Reading a nanobody interface with a phosphopantetheine-binding protein

Target, a phosphopantetheine-binding protein from the Sinorhizobium/Ensifer group: MADAAELMPERILARKYAMEIVEAILGNHPDSLDDTFEALGADSVDFIAIEIEVEEISGQEIEAGTFQGTTVGDLAAFIEERLS

Starting nanobody: QVQLQESGGGLVQAGGSLRLSCAASERTRPPYIMGWFRQGPGKEREFAAAIDLVVDITYYADSVKGRFTISRDNDKNTVYLQMNSLKPDDTAVYYCAATRRIIVDGPLKEKDVKYWGQGTQVTVSS

This is the structural model for those sequences.
């Protein structure tokens, strides 16, 4: 456990990881959770990469096409659901 | 494929200090969590310290809190373990560990580690 920051709330953690994952896969840090994957230029290959990354960070298997969100915030919620 | 290379081990007198380094070779997909485990003579390998590179939160085993500090290099996939006030009980092989599995609660567990270094010996003489 971190001494200065006990446990980061899962929601805050999921939002930070969503931003990091989007930047890593799509090349730019999103401006907000409201940014859409369409505006960020995501294609079908990018969504596969996103799901693989969520599988790795959560340790839960994810069937292709399971994530159907349209915004970075939707990705954060998707991640949050799999952290608990 | 991520490869981890530890350095900085050696022999030191009790009360002394050492700094370990661990460099990750993969630059395109860095691990999210890096840390250190150690295995003393006749003991099981145990967690020592870790850092979450996404949120910069650090984790320490109770046995090293206040004496060990984990840190990172912003421009490289390198983490450091500064070990101060060393005791003979700190004698161990220190293994760098890395994973992309998030630490949600509890310390980083061996089962969640995806990449291991080969280990560097630290020996603390009395």
């Amino acid at each position: 456990m971190a001494d200065a920051a006990e446990l980061m709330p899962e929601r805050i953690l999921a939002r930070k990881y969503a931003m990091e994952i989007v930047e890593a896969i799509l090349g730019n840090h999103p401006d907000s959770l409201d940014d859409t994957f369409e505006a960020l230029g995501a294609d079908s290959v990018d969504f596969i990469a996103i799901e693989i990354e969520v599988e790795e960070i959560s340790g839960q298997e994810i069937e292709a096409g399971t994530f159907q969100g349209t915004t970075v915030g939707d990705l954060a919620a998707f991640i949050e659901e799999r952290l608990s | 494929q991520v490869q981890l290379q530890e350095s900085g081990g050696g022999l030191v007198q009790a009360g002394g200090s050492l700094r370990l380094s661990c460099a990750a070779s993969e630059r395109t997909r860095p691990p999210y969590i890096m840390g250190w485990f150690r295995q003393g003579p006749g003991k099981e390998r145990e967690f020592a310290a870790a850092i979450d590179l996404v949120v910069d939160i650090t984790y320490y085993a109770d046995s090293v809190k206040g004496r060990f500090t984990i840190s990172r290099d912003n421009d490289k996939n390198t983490v450091y373990l500064q070990m101060n006030s060393l005791k003979p009980d700190d004698t161990a092989v220190y293994y760098c560990a890395a994973t992309r599995r998030i630490i949600v609660d509890g310390p980083l567990k061996e089962k969640d580690v995806k990449y291991w270094g080969q280990g560097t010996q630290v020996t603390v003489s009395s």

The site is largely helical, with hydrophobic target residues M8, L13, Y17, I57 and L83 alongside acidic E53 and E56. All structures and binding outcomes here are computed, not measured. Numbering is sequential along each chain, with no antibody scheme. Mutations are always in the nanobody, and each candidate is compared with the working design, the best so far.

1. Q: Is Y32D+V55M+I102K predicted to outperform the starting nanobody? A: No, it falls far short, with no reliable pose. Originally, binder Y32 packs against target Y17 and I57 and hydrogen-bonds to E53, V55 touches target M8, L13 and K16, and I102 nestles among target L13, Y17, I57 and L83. Putting charges on these largely hydrophobic surfaces is probably costly.

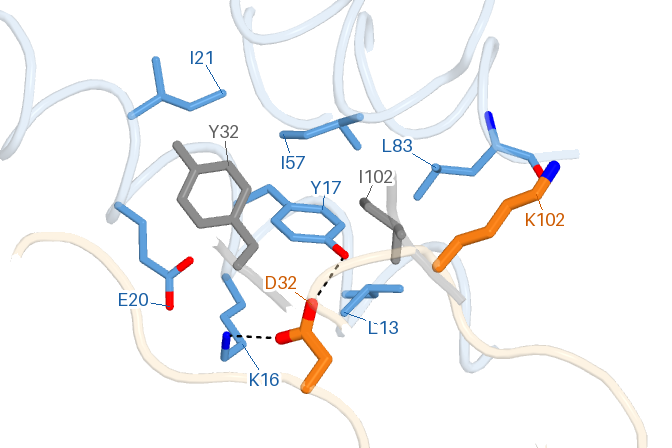
I102K and Y32D near target L13, Y17, I57 and L83, with old side chains gray, new ones orange and target residues blue. Throughout, dashed lines are the polar contacts of just the one model drawn; the text goes by what most predictions agree on, which may be fewer bonds.

2. Q: Does I57L+G106Y show enhanced predicted affinity? A: No, it is greatly diminished, and the model cannot place the nanobody confidently. Binder I57 in CDR2 ordinarily rests on target M8, while G106 in CDR3 makes no lasting contact. Losing glycine's flexibility may distort CDR3, though the changed shape at 57 could also matter.

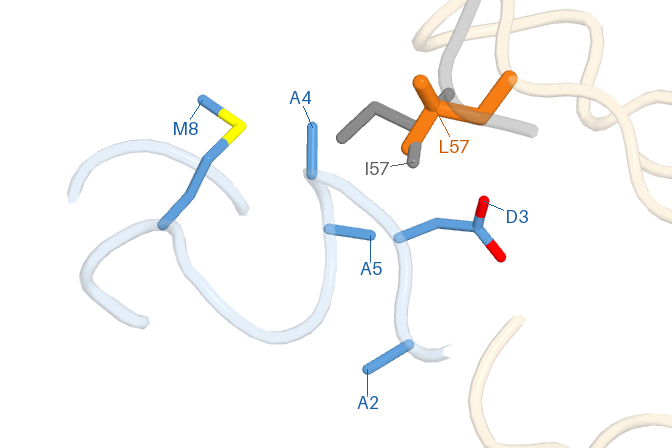
I57L beside target M8 and residues A2 to A5.

3. Q: Up, down or flat: predicted binding after Y32R+T58K+I102E? A: Far down, with no dependable pose. Binder T58 has no steady contact to lose, but Y32 and I102 both cover target Y17 and I57. Reversing the charges tried in candidate 1 brings no rescue, suggesting that this patch wants uncharged partners.

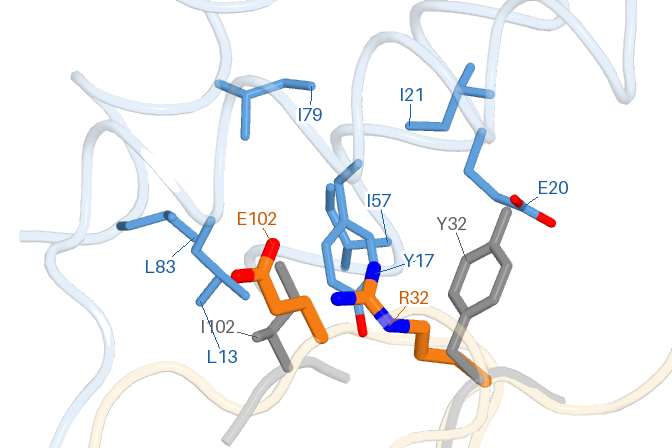
I102E and Y32R, overlaid on the earlier design's pose, near target L13, Y17, I57 and L83.

4. Q: How would I103F+G106W change modelled engagement with the target? A: It weakens engagement sharply, leaving the pose uncertain. Binder I103 only grazes target L13, so lost contacts explain little. Again an aromatic ring replaces G106, which may upset the loop carrying I102.

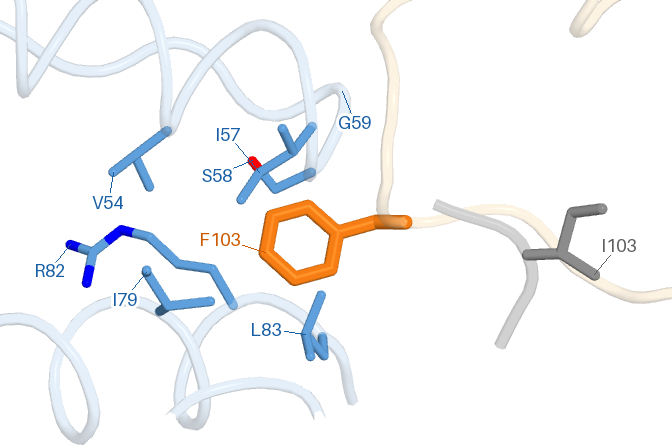
I103F, overlaid on the earlier design's pose, near target I57, R82 and L83.

5. Q: R101K+I103K+P107I would impair predicted recognition. True? A: Not true; recognition improves, and this becomes the working design. Binder R101 packs against target S58 and G59, whereas K101 only brushes E56 through G59. K103 gives up a faint touch on target L13, and neither residue at 107 makes steady contact. These contacts do not explain the gain, and no single mutation can take credit.

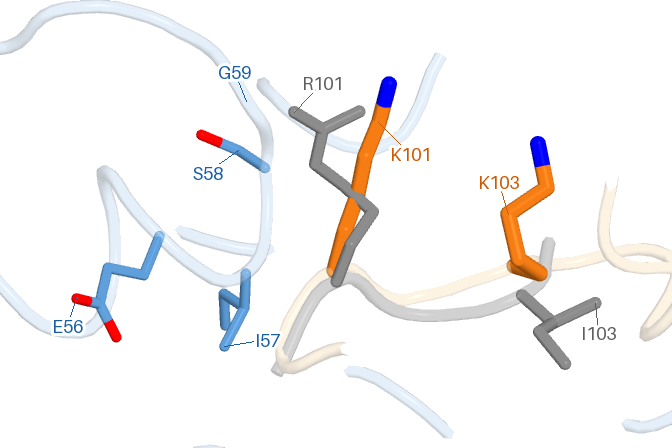
R101K and I103K with target E56, I57, S58 and G59.

6. Q: Is R100K+D105V predicted to outperform the working design? A: No, it underperforms. Binder K100 keeps arginine's salt bridges to target E53 and E56 and also packs against E56, while position 105 still just skims target L7. Elsewhere, binder V54 gains contact with target K16, but R29 loses its bridge to target E56 and V104 its packing on target L83. Those indirect losses may account for the drop.

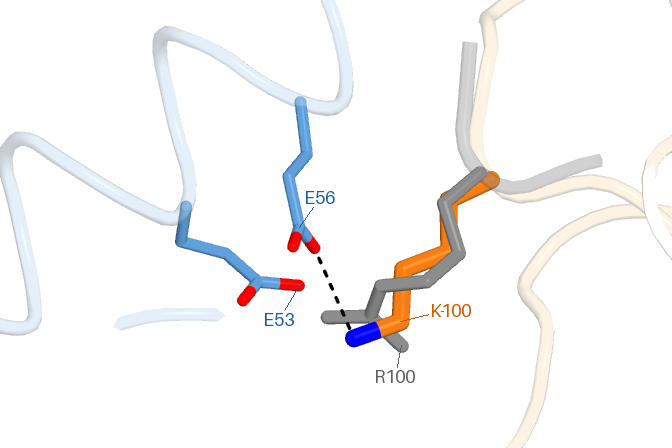
R100K facing target E53 and E56.

7. Q: Does R29A+V55E show enhanced predicted affinity? A: No, it is much diminished, and no credible pose emerges. Alanine cannot make binder R29's salt bridges to target E53 and E56. Glutamate at 55 could in principle pair with target K16, but it puts a charge where valine also covers nonpolar M8 and L13. Either mutation could be responsible.

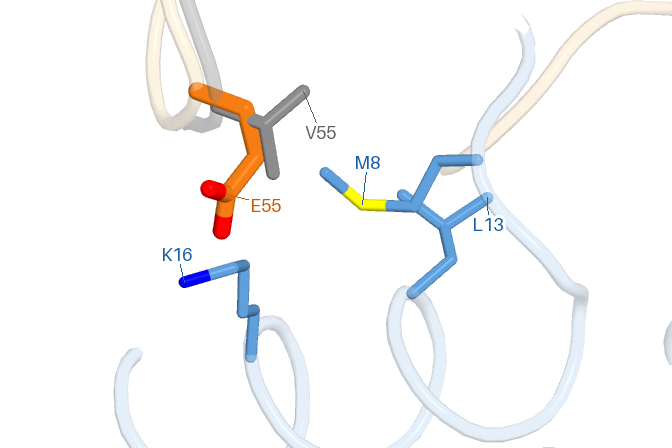
V55E, overlaid on the earlier design's pose, beside target M8, L13 and K16.

8. Q: Up, down or flat: predicted binding after Y59F+I107L? A: Essentially flat, so the working design stays. Neither original binder residue holds a steady contact. F59 now grazes target L7 and L107 packs against target A2, but these additions near the target's N-terminus seem to count for little.

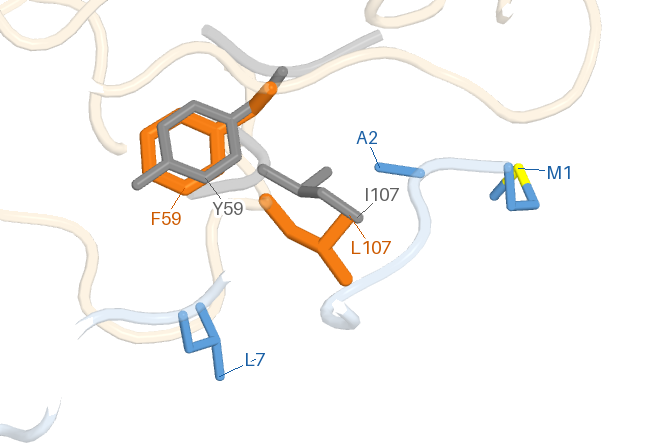
Y59F and I107L near target M1, A2 and L7.

9. Q: How would Y32Q+I57Q change modelled engagement? A: It weakens engagement greatly, and the placement becomes unreliable. Glutamine can hydrogen-bond, but lacks the ring that binder Y32 lays against target Y17 and I57. It is also a more polar neighbor for target M8 than binder I57. Poorer hydrophobic packing is a plausible cause.

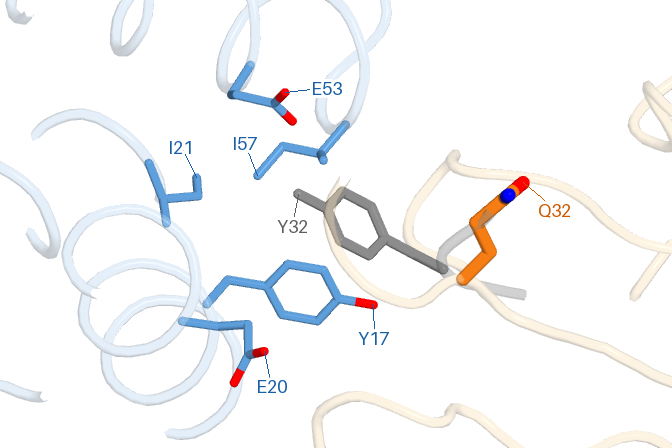
Y32Q among target Y17, E20, I21, E53 and I57.

10. Q: V54N+Y59W would impair predicted recognition. True? A: True, recognition is impaired. Like valine, binder N54 packs against target Y17 and E20, and it adds a hydrogen bond to Y17. Position 59 still has no steady partner, and binder R100 gains packing on target E56. The added contacts do not explain the decline; perhaps the new bond fails to repay the cost of stripping water from asparagine.

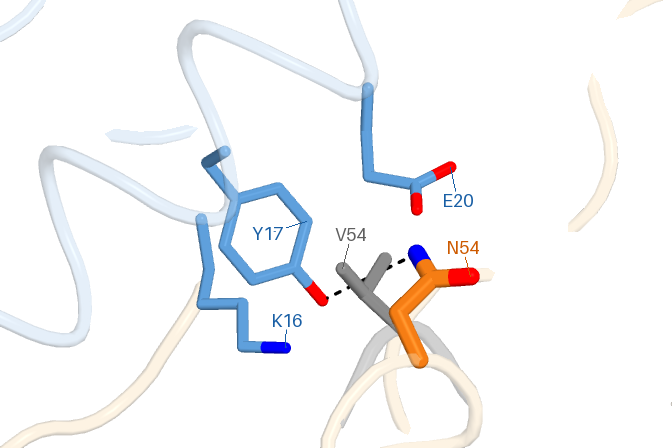
V54N beside target K16, Y17 and E20.

11. Q: Is Y32M+V55Y predicted to outperform the working design? A: No, it does far worse, without a trustworthy pose. Methionine at binder position 32 cannot supply tyrosine's hydrogen bond to target E53. Tyrosine at 55 may be too large for valine's place against target M8, L13 and K16. Staying uncharged appears insufficient.

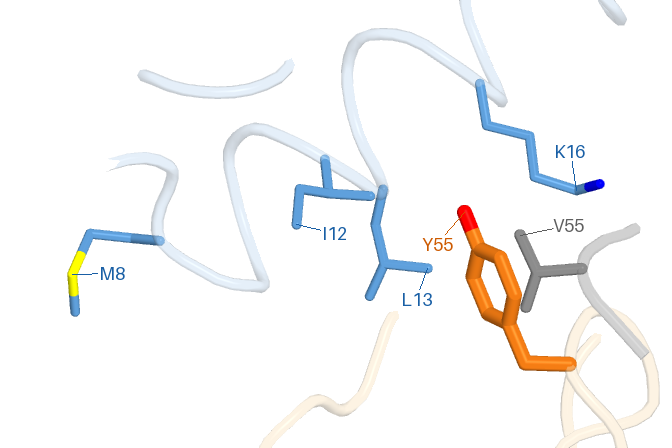
V55Y next to target M8, I12, L13 and K16.

12. Q: Does R29I+I33L show enhanced predicted affinity? A: No, it is strongly diminished, and the binding position is in doubt. Isoleucine removes the charge that pairs binder R29 with target E53 and E56. Binder I33 only lightly touches target Y17, so the lost salt bridges are the likelier cause, though leucine could also shift CDR1.

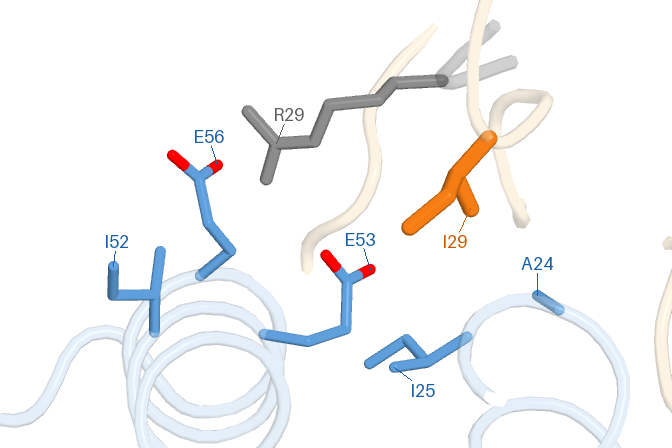
R29I near target I52, E53 and E56.

13. Q: Up, down or flat: predicted binding after R29N+Y32L? A: Steeply down, with no settled pose. Neutral asparagine cannot form binder R29's salt bridges, and leucine lacks Y32's ring and hydroxyl. Together they remove both of CDR1's polar links to target E53, which probably helps anchor that loop.

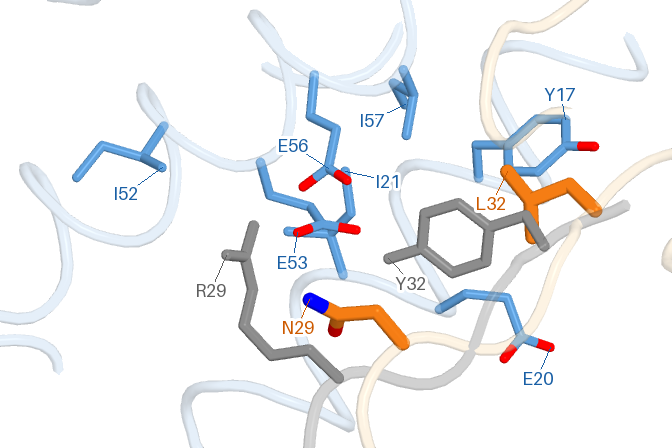
Y32L and R29N near target Y17, E53, E56 and I57.

14. Q: How would Y59T+K103I change modelled engagement? A: It strengthens engagement, giving a new working design. Binder T59 lightly touches target D3, A4 and A5, where tyrosine has no steady contact. Position 103 regains its original isoleucine, with no stable target contact before or after. Such faint changes leave the gain unexplained.

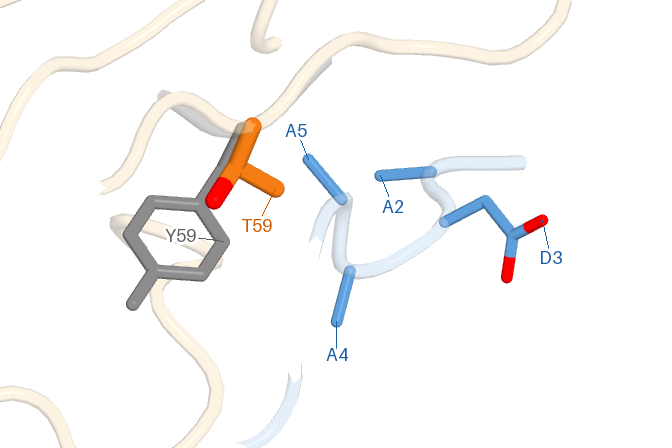
Y59T near target A2, D3, A4 and A5.

15. Q: T59Y+V104L would impair predicted recognition. True? A: Not true; recognition improves, and both mutations carry forward. Restoring binder Y59 gives up the light touches on target D3 to A5. Binder V104 packs against target E10 and L83, but L104 against L83 alone. Meanwhile, binder K101 gains packing on target G59, Y32 loses packing on target E53, and D62 loses packing and a backbone hydrogen bond with target M1. Leucine may fit L83 better, though its effect is not isolated.

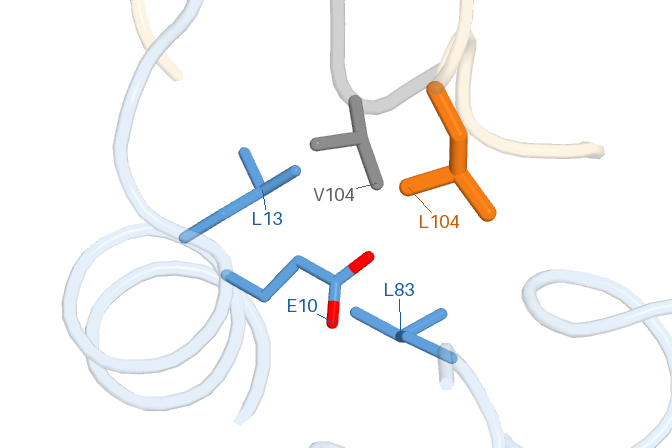
V104L with target E10, L13 and L83.

16. Q: Is R29I+V54I+T58A predicted to outperform the working design? A: No, it underperforms badly. Binder I29 has no steady contact, whereas arginine bridges to target E53. I54 keeps valine's packing on target Y17 and E20, and position 58 remains without a stable partner. The missing salt bridge is the likeliest cause, consistent with every other replacement of R29.

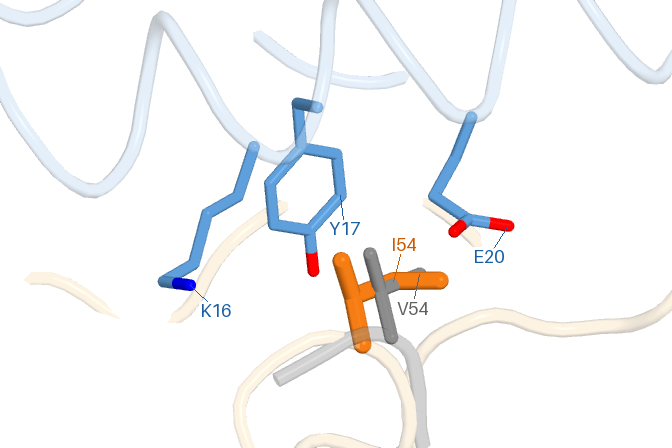
V54I beside target K16, Y17 and E20.

The best design is candidate 15, which differs from the start by R101K+V104L+P107I. It has a confidently modelled interface and is predicted to bind far better than the starting nanobody.

Final nanobody: QVQLQESGGGLVQAGGSLRLSCAASERTRPPYIMGWFRQGPGKEREFAAAIDLVVDITYYADSVKGRFTISRDNDKNTVYLQMNSLKPDDTAVYYCAATRKIILDGILKEKDVKYWGQGTQVTVSS

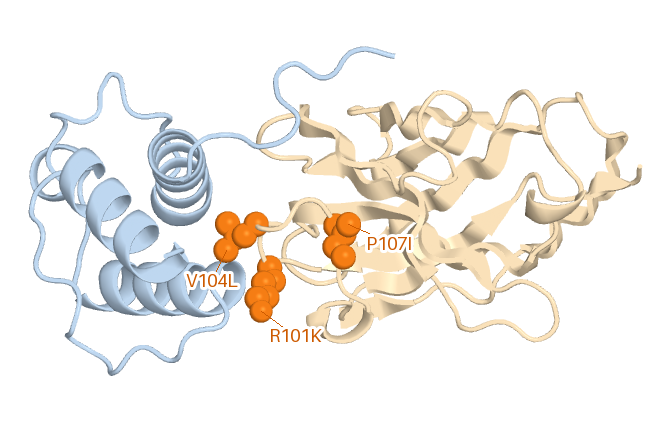
The final complex, with the target pale blue, the nanobody pale orange and side chains that differ from the start as orange spheres.

What does this target want? The predictions favor a hydrophobic center supported by positive charge. Binder I102 covers target L13, Y17, I57 and L83 and makes a backbone hydrogen bond to that I57, while Y32 combines aromatic packing with a hydrogen bond to target E53. In CDR2, D52 hydrogen-bonds to target Y17, and compact, branched V54, V55 and I57 cover the surface from target M8 to E20. Arginines at binder positions 29 and 100 pair with the target's acidic E53/E56 patch. The favored CDR3 also has K101 against target G59, L104 against target L83, and isoleucine at 107.

The predictions argue against charge at binder position 102, replacing Y32, neutralizing R29, larger or charged residues at 55, and aromatic rings in place of G106. Because mutations always come in groups, these preferences are inferences from recurring patterns, and extra contacts alone are no guarantee of better predicted binding.